# Substitutions in an antibody Fv modelled against HNT1

The target was HNT1 from Hepatospora eriocheir: MKQSCIFCDILKDNKNIIYQTDKVFVLFDRYPRSNSHFLIIPKEHSPHLTIVKDNDLSETILLAKRIAQFLGMNSYNICQNNVFGQIINHFHLHLIEANESGNVLSEEKDLDQNEYEKIVKEKTLLFRDLY

The starting Fv, with each chain numbered sequentially, was: VH: EVQLVQSGAEVKKPGASVKVSCKASGYTLRNDKMYWVRQAPGQGLEWIGEIYVYFFFTNFNEKFKSRATLTVDTSTSTAYLELSSLRSEDTAVYYCARSDDEDYWGQGTLVTVSS VL: DIQMTQSPSSLSASVGDRVTITCKASQNISKYLAWFQQKPGKAPKGLIRSADKLESGVPSRFSGSGSGTDFTLTISSLQPEDFATYYCQQKYDEVTTFGQGTKVEIK

Predicted complex (target, then binder):
Amino acid sequence: MKQSCIFCDILKDNKNIIYQTDKVFVLFDRYPRSNSHFLIIPKEHSPHLTIVKDNDLSETILLAKRIAQFLGMNSYNICQNNVFGQIINHFHLHLIEANESGNVLSEEKDLDQNEYEKIVKEKTLLFRDLY
Amino acid sequence: EVQLVQSGAEVKKPGASVKVSCKASGYTLRNDKMYWVRQAPGQGLEWIGEIYVYFFFTNFNEKFKSRATLTVDTSTSTAYLELSSLRSEDTAVYYCARSDDEDYWGQGTLVTVSS
Amino acid sequence: DIQMTQSPSSLSASVGDRVTITCKASQNISKYLAWFQQKPGKAPKGLIRSADKLESGVPSRFSGSGSGTDFTLTISSLQPEDFATYYCQQKYDEVTTFGQGTKVEIK
């Protein structure tokens, strides 16, 4: 049964996913707050933290950890919103590196389609070596 | 107040392209899903496709997939439908519609394709 | 694609009549169905979302019901401004489709 959810639709179409496992996938945020602003998303649709299956939650946070290690992040935040501040009602972690391009408190950059697709290609190639 | 204001009527020759604009106001376009519908004279509504603005994600009616392009310029809050390789059968009123909590429709844009 | 079939294609009715329009989906669409009203020369106007939820500003004489494959729009007491064409639309699939329309005319 299909329910309208942009993350579920992206997963089905398999476009612009920079990395994925059996249970989790990674997107670059369209409105990034730094040049390293990733969304780490369980494939199974659950709206909020308290509903996410334990195994999905574990794999999601562990993948965020691996990405931070892989990219050598020294300063970063992990953010997760439930209802308040949650734009897309599908559980996801924000991983936001703080560097010269921005941080979690920075204004969002409104990427156009060409800029976004270029970044997605770049990150996809980079993440081929994640493990 | 939410409003969708479309560009004016167009007359095109077969084989040309048309680009219809839809300017949104009264809300932030960011998380919106916008879709396009056309209506040929005396006919029903035909869905063309949709765009999820946040990720530029598009879905199309297969009939239009090879000829239609949907884009958004978020700096101007304007969505665009471009339809190429026009035929006389493409003569219709083209509507943009917002697909968030409630449906809002543009006023329509008449596109006439004639030789 | 999910086909949406409306019945009847047209009907004639008098002011005050109860009008029923049906919409049948070619597969289960849960409650992801909308109803629209269109008057000549005007854009469609949303009436019902999620099969049975009235849009803002729509008179209470309009109601929707159904789930799965069979859906109904009811106008409890037809008013002069209700003579129009009505469309259903499934919003279940990523490729959405409309019914062919039902024209409600003055008897």

All structures and outcomes were computed, so each verdict rests on a predicted interface and not on an assay.

## The CDR-H1 loop and the target's N-terminal region

Step 1 put tyrosine in place of heavy Arg30, in CDR-H1, and the variant underperformed the starting design in silico. The arginine had lain against target Tyr31 and formed a salt bridge with target Glu108. Tyrosine cannot supply that charge, a possible reason why the variant could not be placed reliably on the target. The starting design remained the parent sequence.

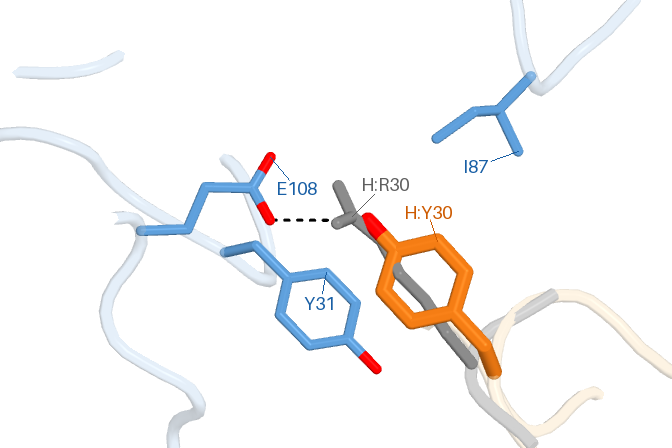
Tyrosine in place of heavy Arg30, with the old side chain in gray, the new one in orange and target Tyr31, Ile87 and Glu108 in blue. In every panel, a dashed line is a polar contact in that particular model; the text follows the consensus of the predictions, so the two can differ.

Step 2 combined histidine in place of heavy Phe57 (CDR-H2) with arginine in place of light Glu94 (CDR-L3), and scored far above the parent sequence. Histidine kept the phenylalanine's contacts with Ile6, Asp9, Ile10 and Asp13 on a target helix and added a hydrogen bond to Asp13. Glu94 had paired with target Lys2 and Lys12 but sat near Asp9. Arginine instead bridged Asp9 and Asp13, despite its proximity to Lys12. Both substitutions plausibly suited the helix's acidic residues, although their shares could not be separated. Both were carried forward.

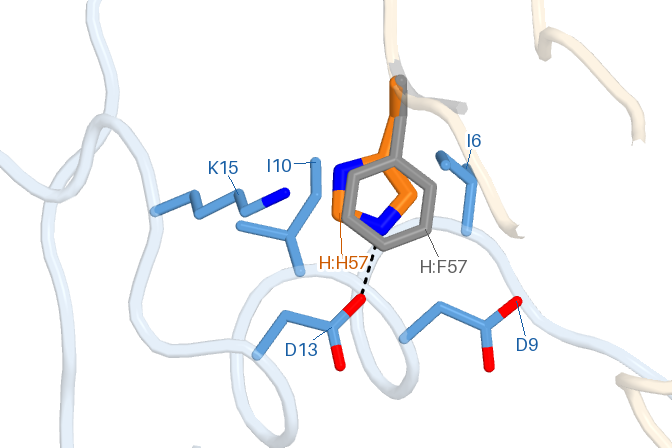
Histidine in place of heavy Phe57, with target Ile6, Asp9, Ile10, Asp13 and Lys15.

With asparagine in place of light Ser30 (CDR-L1), step 3 scored about level with the parent sequence. Serine had made no consistent contact, and asparagine only grazed target Met1, suggesting a peripheral position. The substitution was not kept.

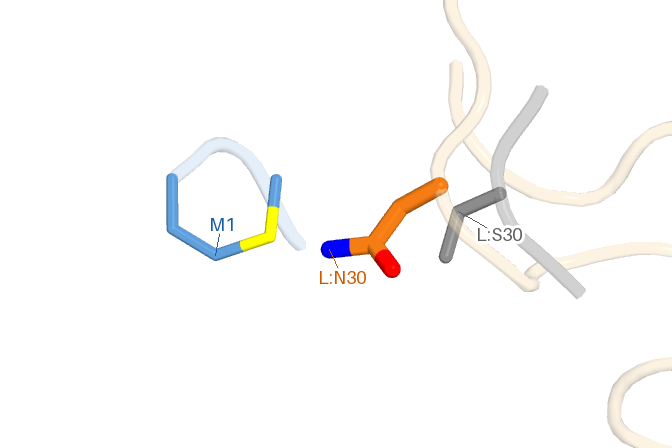
Asparagine in place of light Ser30, with target Met1.

Step 4 introduced serine in place of both heavy Arg30 and light Tyr32 (CDR-L1), and underperformed by a wide margin. Serine is too short and lacks the charge to reproduce the arginine's bridge to target Glu108, and it has no ring to replace the tyrosine's packing against target Lys2 and Gln3. No dependable binding pose emerged, and the pair was discarded.

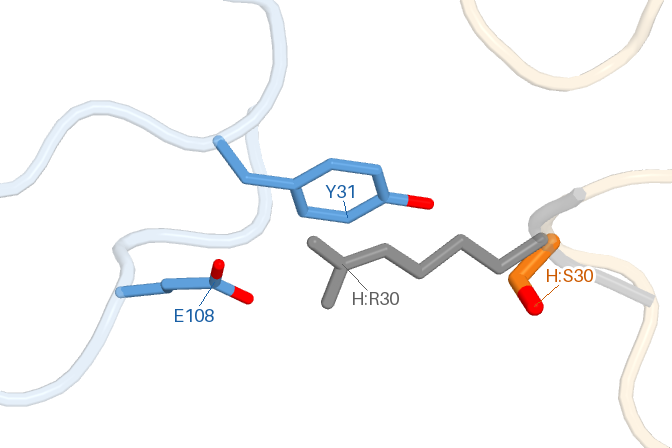
Serine in place of heavy Arg30, with target Tyr31 and Glu108.

Leucine in place of light Lys91 (CDR-L3) outperformed the parent sequence in silico in step 5. The lysine had no stable contact, whereas leucine rested against target Met1 and Lys2 and made a main-chain hydrogen bond with Gln3. Heavy Glu50 also gained a salt bridge to target Lys2, although heavy Lys33 now lay near that same positive charge. An uncharged, hydrophobic side chain may have let the target's N-terminus settle closer. Leu91 joined the parent sequence.

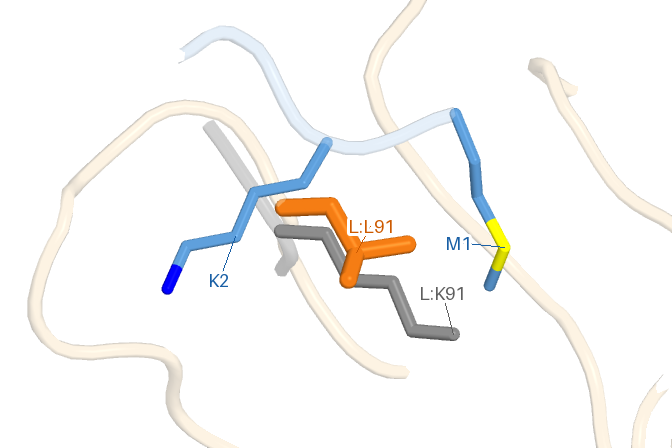
Leucine in place of light Lys91, with target Met1 and Lys2.

Step 6, with lysine in place of heavy Arg30 and phenylalanine in place of heavy His57, scored below the parent sequence. Lysine preserved the contacts with target Tyr31 and Glu108. Phenylalanine still covered the helix and reached target Lys15, but could not hydrogen-bond to Asp13. Other polar contacts also disappeared, including the bridge from heavy Glu50 to target Lys2. The lost hydrogen bond may have mattered, but neither substitution was tested alone, and neither was retained.

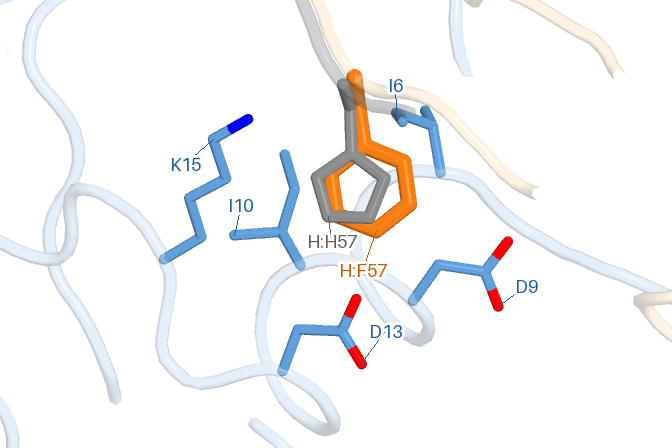
Phenylalanine in place of heavy His57, with target Ile6, Asp9, Ile10, Asp13 and Lys15.

## The CDR3 loops and the pocket around target Lys2

In step 7, glutamine in place of light Leu91 and glycine in place of light Arg94 together scored far below the parent sequence. Glutamine only brushed target Gln3, giving up the leucine's packing and main-chain hydrogen bond. Glycine lost the salt bridges to target Asp9 and Asp13 and a backbone hydrogen bond to Lys2. The pair appeared to strip CDR-L3 of most of its hold and was dropped.

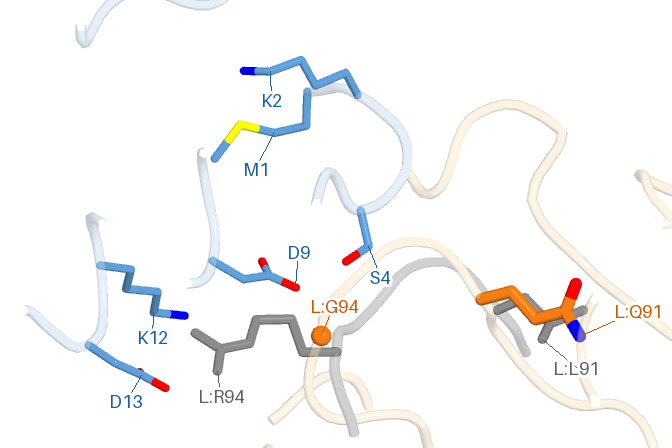
Glutamine in place of light Leu91 and glycine in place of light Arg94, with target Met1, Lys2, Ser4, Asp9, Lys12 and Asp13.

Tyrosine in place of heavy Asp103 (CDR-H3) made no appreciable difference in step 8. Neither residue engaged the target consistently, so the added ring apparently had nothing to pack against. The parent sequence stood.

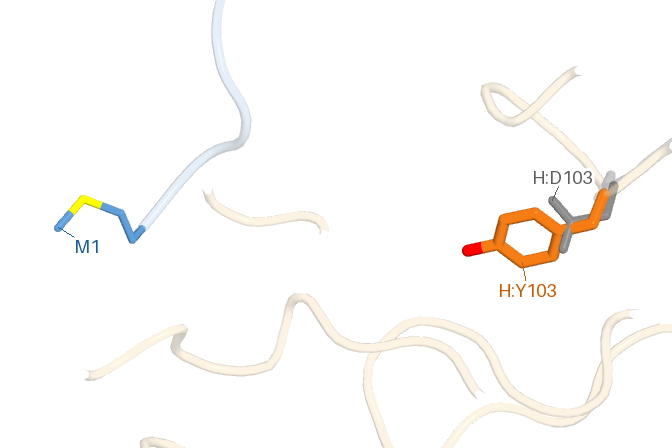
Tyrosine in place of heavy Asp103, with target Met1.

Step 9 paired tyrosine in place of heavy Lys33 (CDR-H1) with glutamate in place of light Tyr92 (CDR-L3), and greatly outperformed the parent sequence in silico. Lys33 had hydrogen-bonded to target Ser4 but sat close to the like charge of target Lys2. Tyrosine packed against that lysine, as heavy Glu50 now also did. Glu92 made only marginal contact with target Gln3, on which Tyr92 had rested. Relief of repulsion was a plausible explanation, but the glutamate's added negative charge may also have helped. Both substitutions were adopted.

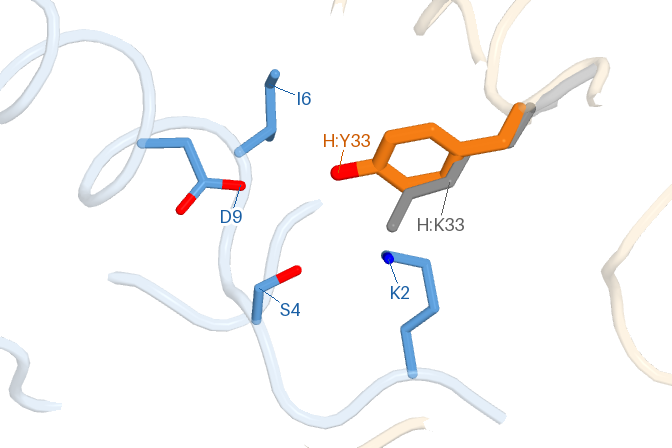
Tyrosine in place of heavy Lys33, with target Lys2, Ser4, Ile6 and Asp9.

## Contacts around target Tyr31

Step 10 placed glutamine in place of heavy Arg30 and scored far below the parent sequence. Glutamine still lay against target Tyr31 but formed no salt bridge with Glu108. A new hydrogen bond from heavy Tyr33 to target Asp9 evidently did not compensate, and arginine was kept.

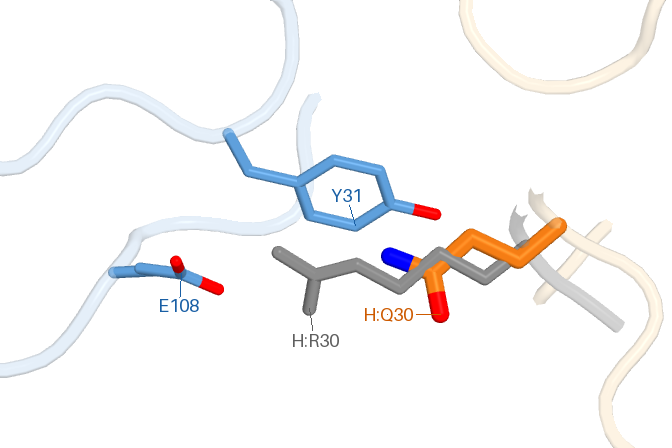
Glutamine in place of heavy Arg30, with target Tyr31 and Glu108.

Leucine in place of heavy Arg30, in step 11, also underperformed heavily and was set aside. Packing on target Tyr31 again survived while the Glu108 bridge did not, and some contacts with target Lys2 and Gln3 were lost as well. Since both polar and hydrophobic neutral residues fared poorly, the positive charge probably mattered beyond the packing.

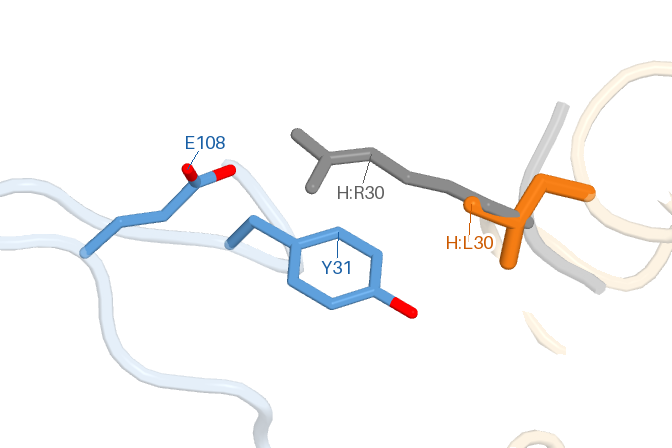
Leucine in place of heavy Arg30, with target Tyr31 and Glu108.

In step 12, arginine in place of heavy Tyr54 (CDR-H2) scored below the parent sequence. Tyrosine had lain along the target loop from Asp29 to Tyr31, hydrogen-bonding to Asp29 and making a backbone hydrogen bond with target Arg30. Arginine gained a salt bridge to Asp29 and still touched Tyr31, but lost both interactions with target Arg30. The ring's broad fit seemed worth more than the new charge pair, and Tyr54 stayed.

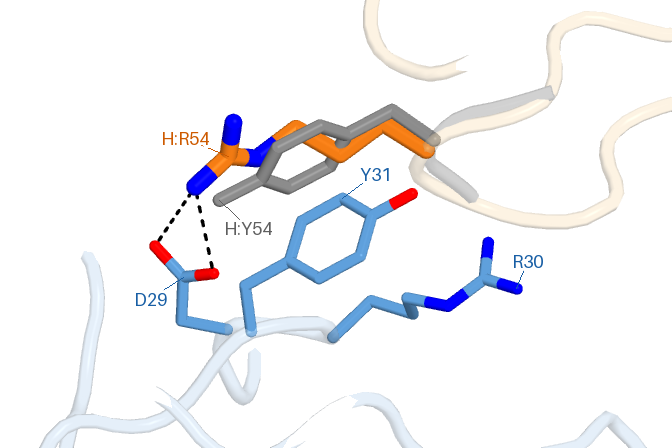
Arginine in place of heavy Tyr54, with target Asp29, Arg30 and Tyr31.

## The hydrophobic patch and the rim of the interface

Step 13, phenylalanine in place of heavy Asp101 (CDR-H3), roughly matched the parent sequence. As at heavy position 103, neither side chain made a lasting target contact. The substitution was not taken up.

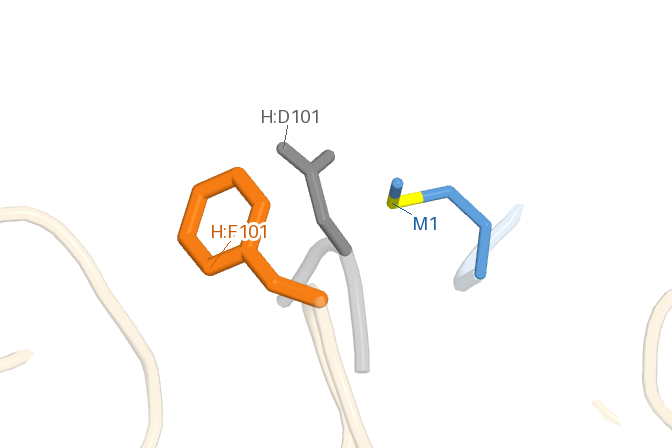
Phenylalanine in place of heavy Asp101, with target Met1.

Step 14 tested tryptophan in place of heavy Tyr33 with leucine in place of heavy Phe55 (CDR-H2), and the variant fell far below the parent sequence. Tryptophan contacted target Ile6 instead of Lys2. Phe55 had spanned a hydrophobic patch formed by target Phe7 and Ile10 on the helix and Leu27 and Leu39 on strands, but the smaller leucine reached only the helix. Either loss could have contributed, and both substitutions were rejected.

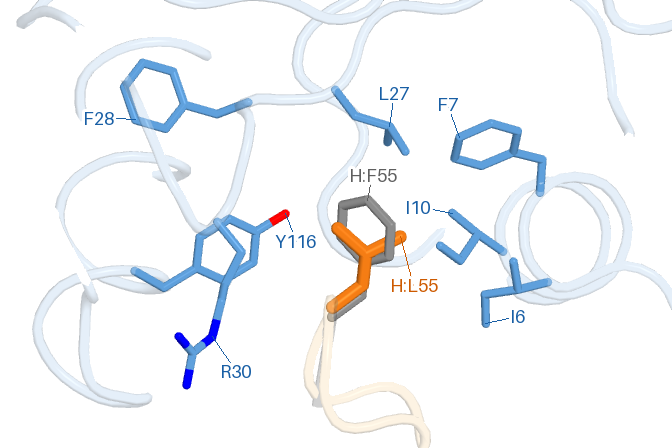
Leucine in place of heavy Phe55, with target Ile6, Phe7, Ile10, Leu27, Phe28, Arg30 and Tyr116.

Phenylalanine in place of light Tyr32 left the outcome essentially unchanged in step 15. The ring still lay against target Gln3 while the hydrogen bond to it disappeared, suggesting that the hydroxyl added little. The parent sequence kept its tyrosine.

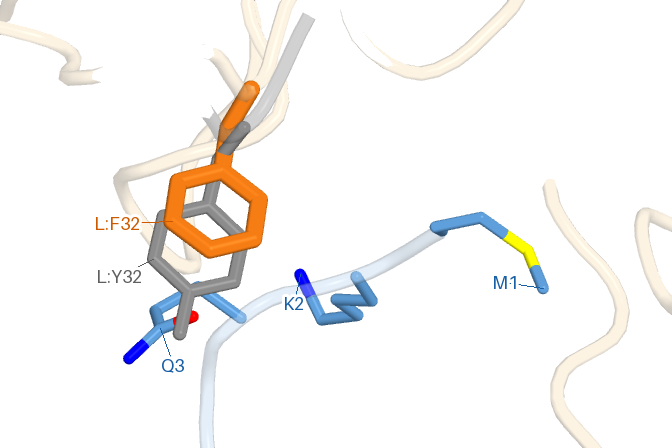
Phenylalanine in place of light Tyr32, with target Met1, Lys2 and Gln3.

With leucine in place of heavy Tyr52 and phenylalanine in place of heavy Val53, both in CDR-H2, step 16 underperformed severely in silico. Leucine kept the contact with target Ile6 and added Ile10. Phenylalanine, however, scarcely met target Arg30, with which Val53 had shared a backbone hydrogen bond. Heavy Tyr54 and His57 also lost some packing, so the loop may have shifted despite gaining contacts elsewhere. The pair was not carried forward.

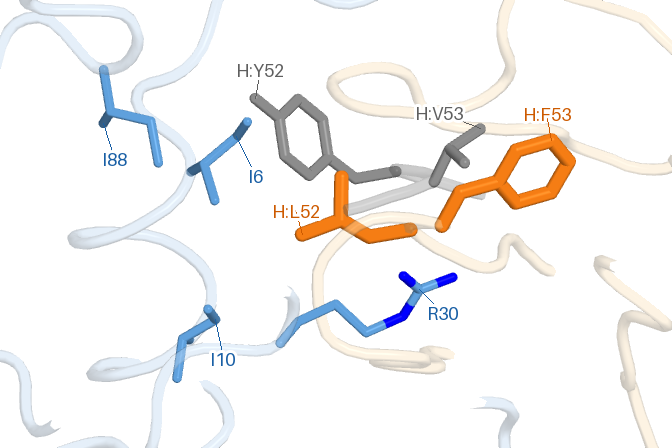
Leucine in place of heavy Tyr52 and phenylalanine in place of heavy Val53, with target Ile6, Ile10, Arg30 and Ile88.

Step 17 brought valine in place of heavy Phe55 and lysine in place of heavy His57, and scored far below the parent sequence, which was retained. The prediction did not settle on a trustworthy pose, so no new contacts could be assigned. Valine was probably too small to span the hydrophobic patch, and flexible lysine may have been a poor replacement for the histidine ring against the helix.

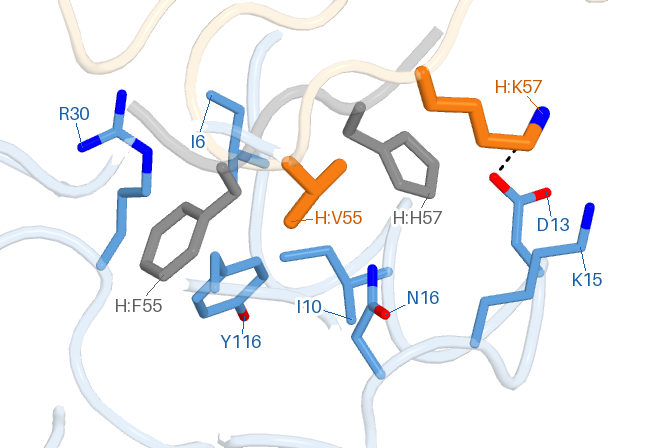
Valine in place of heavy Phe55 and lysine in place of heavy His57, with target Ile6, Ile10, Asp13, Lys15, Asn16, Arg30 and Tyr116.

## What the predictions favored against HNT1

The best design came from step 9 and carried heavy Tyr33 and His57 with light Leu91, Glu92 and Arg94. It scored far above the starting design, and its interface was predicted with confidence.

Its sequence was: VH: EVQLVQSGAEVKKPGASVKVSCKASGYTLRNDYMYWVRQAPGQGLEWIGEIYVYFFHTNFNEKFKSRATLTVDTSTSTAYLELSSLRSEDTAVYYCARSDDEDYWGQGTLVTVSS VL: DIQMTQSPSSLSASVGDRVTITCKASQNISKYLAWFQQKPGKAPKGLIRSADKLESGVPSRFSGSGSGTDFTLTISSLQPEDFATYYCQQLEDRVTTFGQGTKVEIK

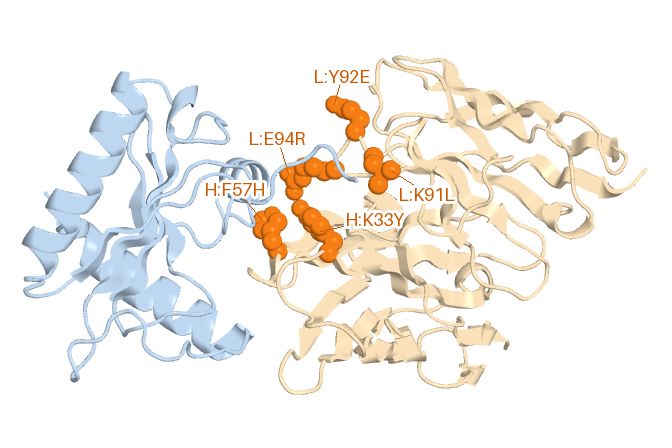
The whole final complex, with the target in pale blue, the binder in pale orange and side chains that differ from the start as orange spheres.

The predictions favored an aromatic CDR-H2 at the center of the interface, with heavy Tyr52 on target Ile6, heavy Tyr54 along the Asp29 loop and heavy Phe55 across the hydrophobic patch. Heavy Val53 contributed a backbone hydrogen bond. Heavy Phe56, never varied, covered target Arg30, Asp112, Gln113 and Tyr116.

Around this core, they favored matched charge: arginine at heavy position 30 for target Glu108, and heavy His57 together with light Arg94 for the helix bearing Asp9 and Asp13. Near target Lys2, they preferred leucine to lysine at light position 91, and heavy Tyr33 in combination with light Glu92, while heavy Glu50 supplied a salt bridge.

The substitutions to avoid, on these predictions, were neutral residues at heavy position 30 and arginine at heavy position 54. Smaller residues at heavy position 55, the exchange of heavy Tyr52 and Val53, and the removal of light Leu91 and Arg94 also fared poorly, though only in paired substitutions. Little depended on the changes tried at light position 30 or heavy positions 101 and 103, or on the hydroxyl of light Tyr32.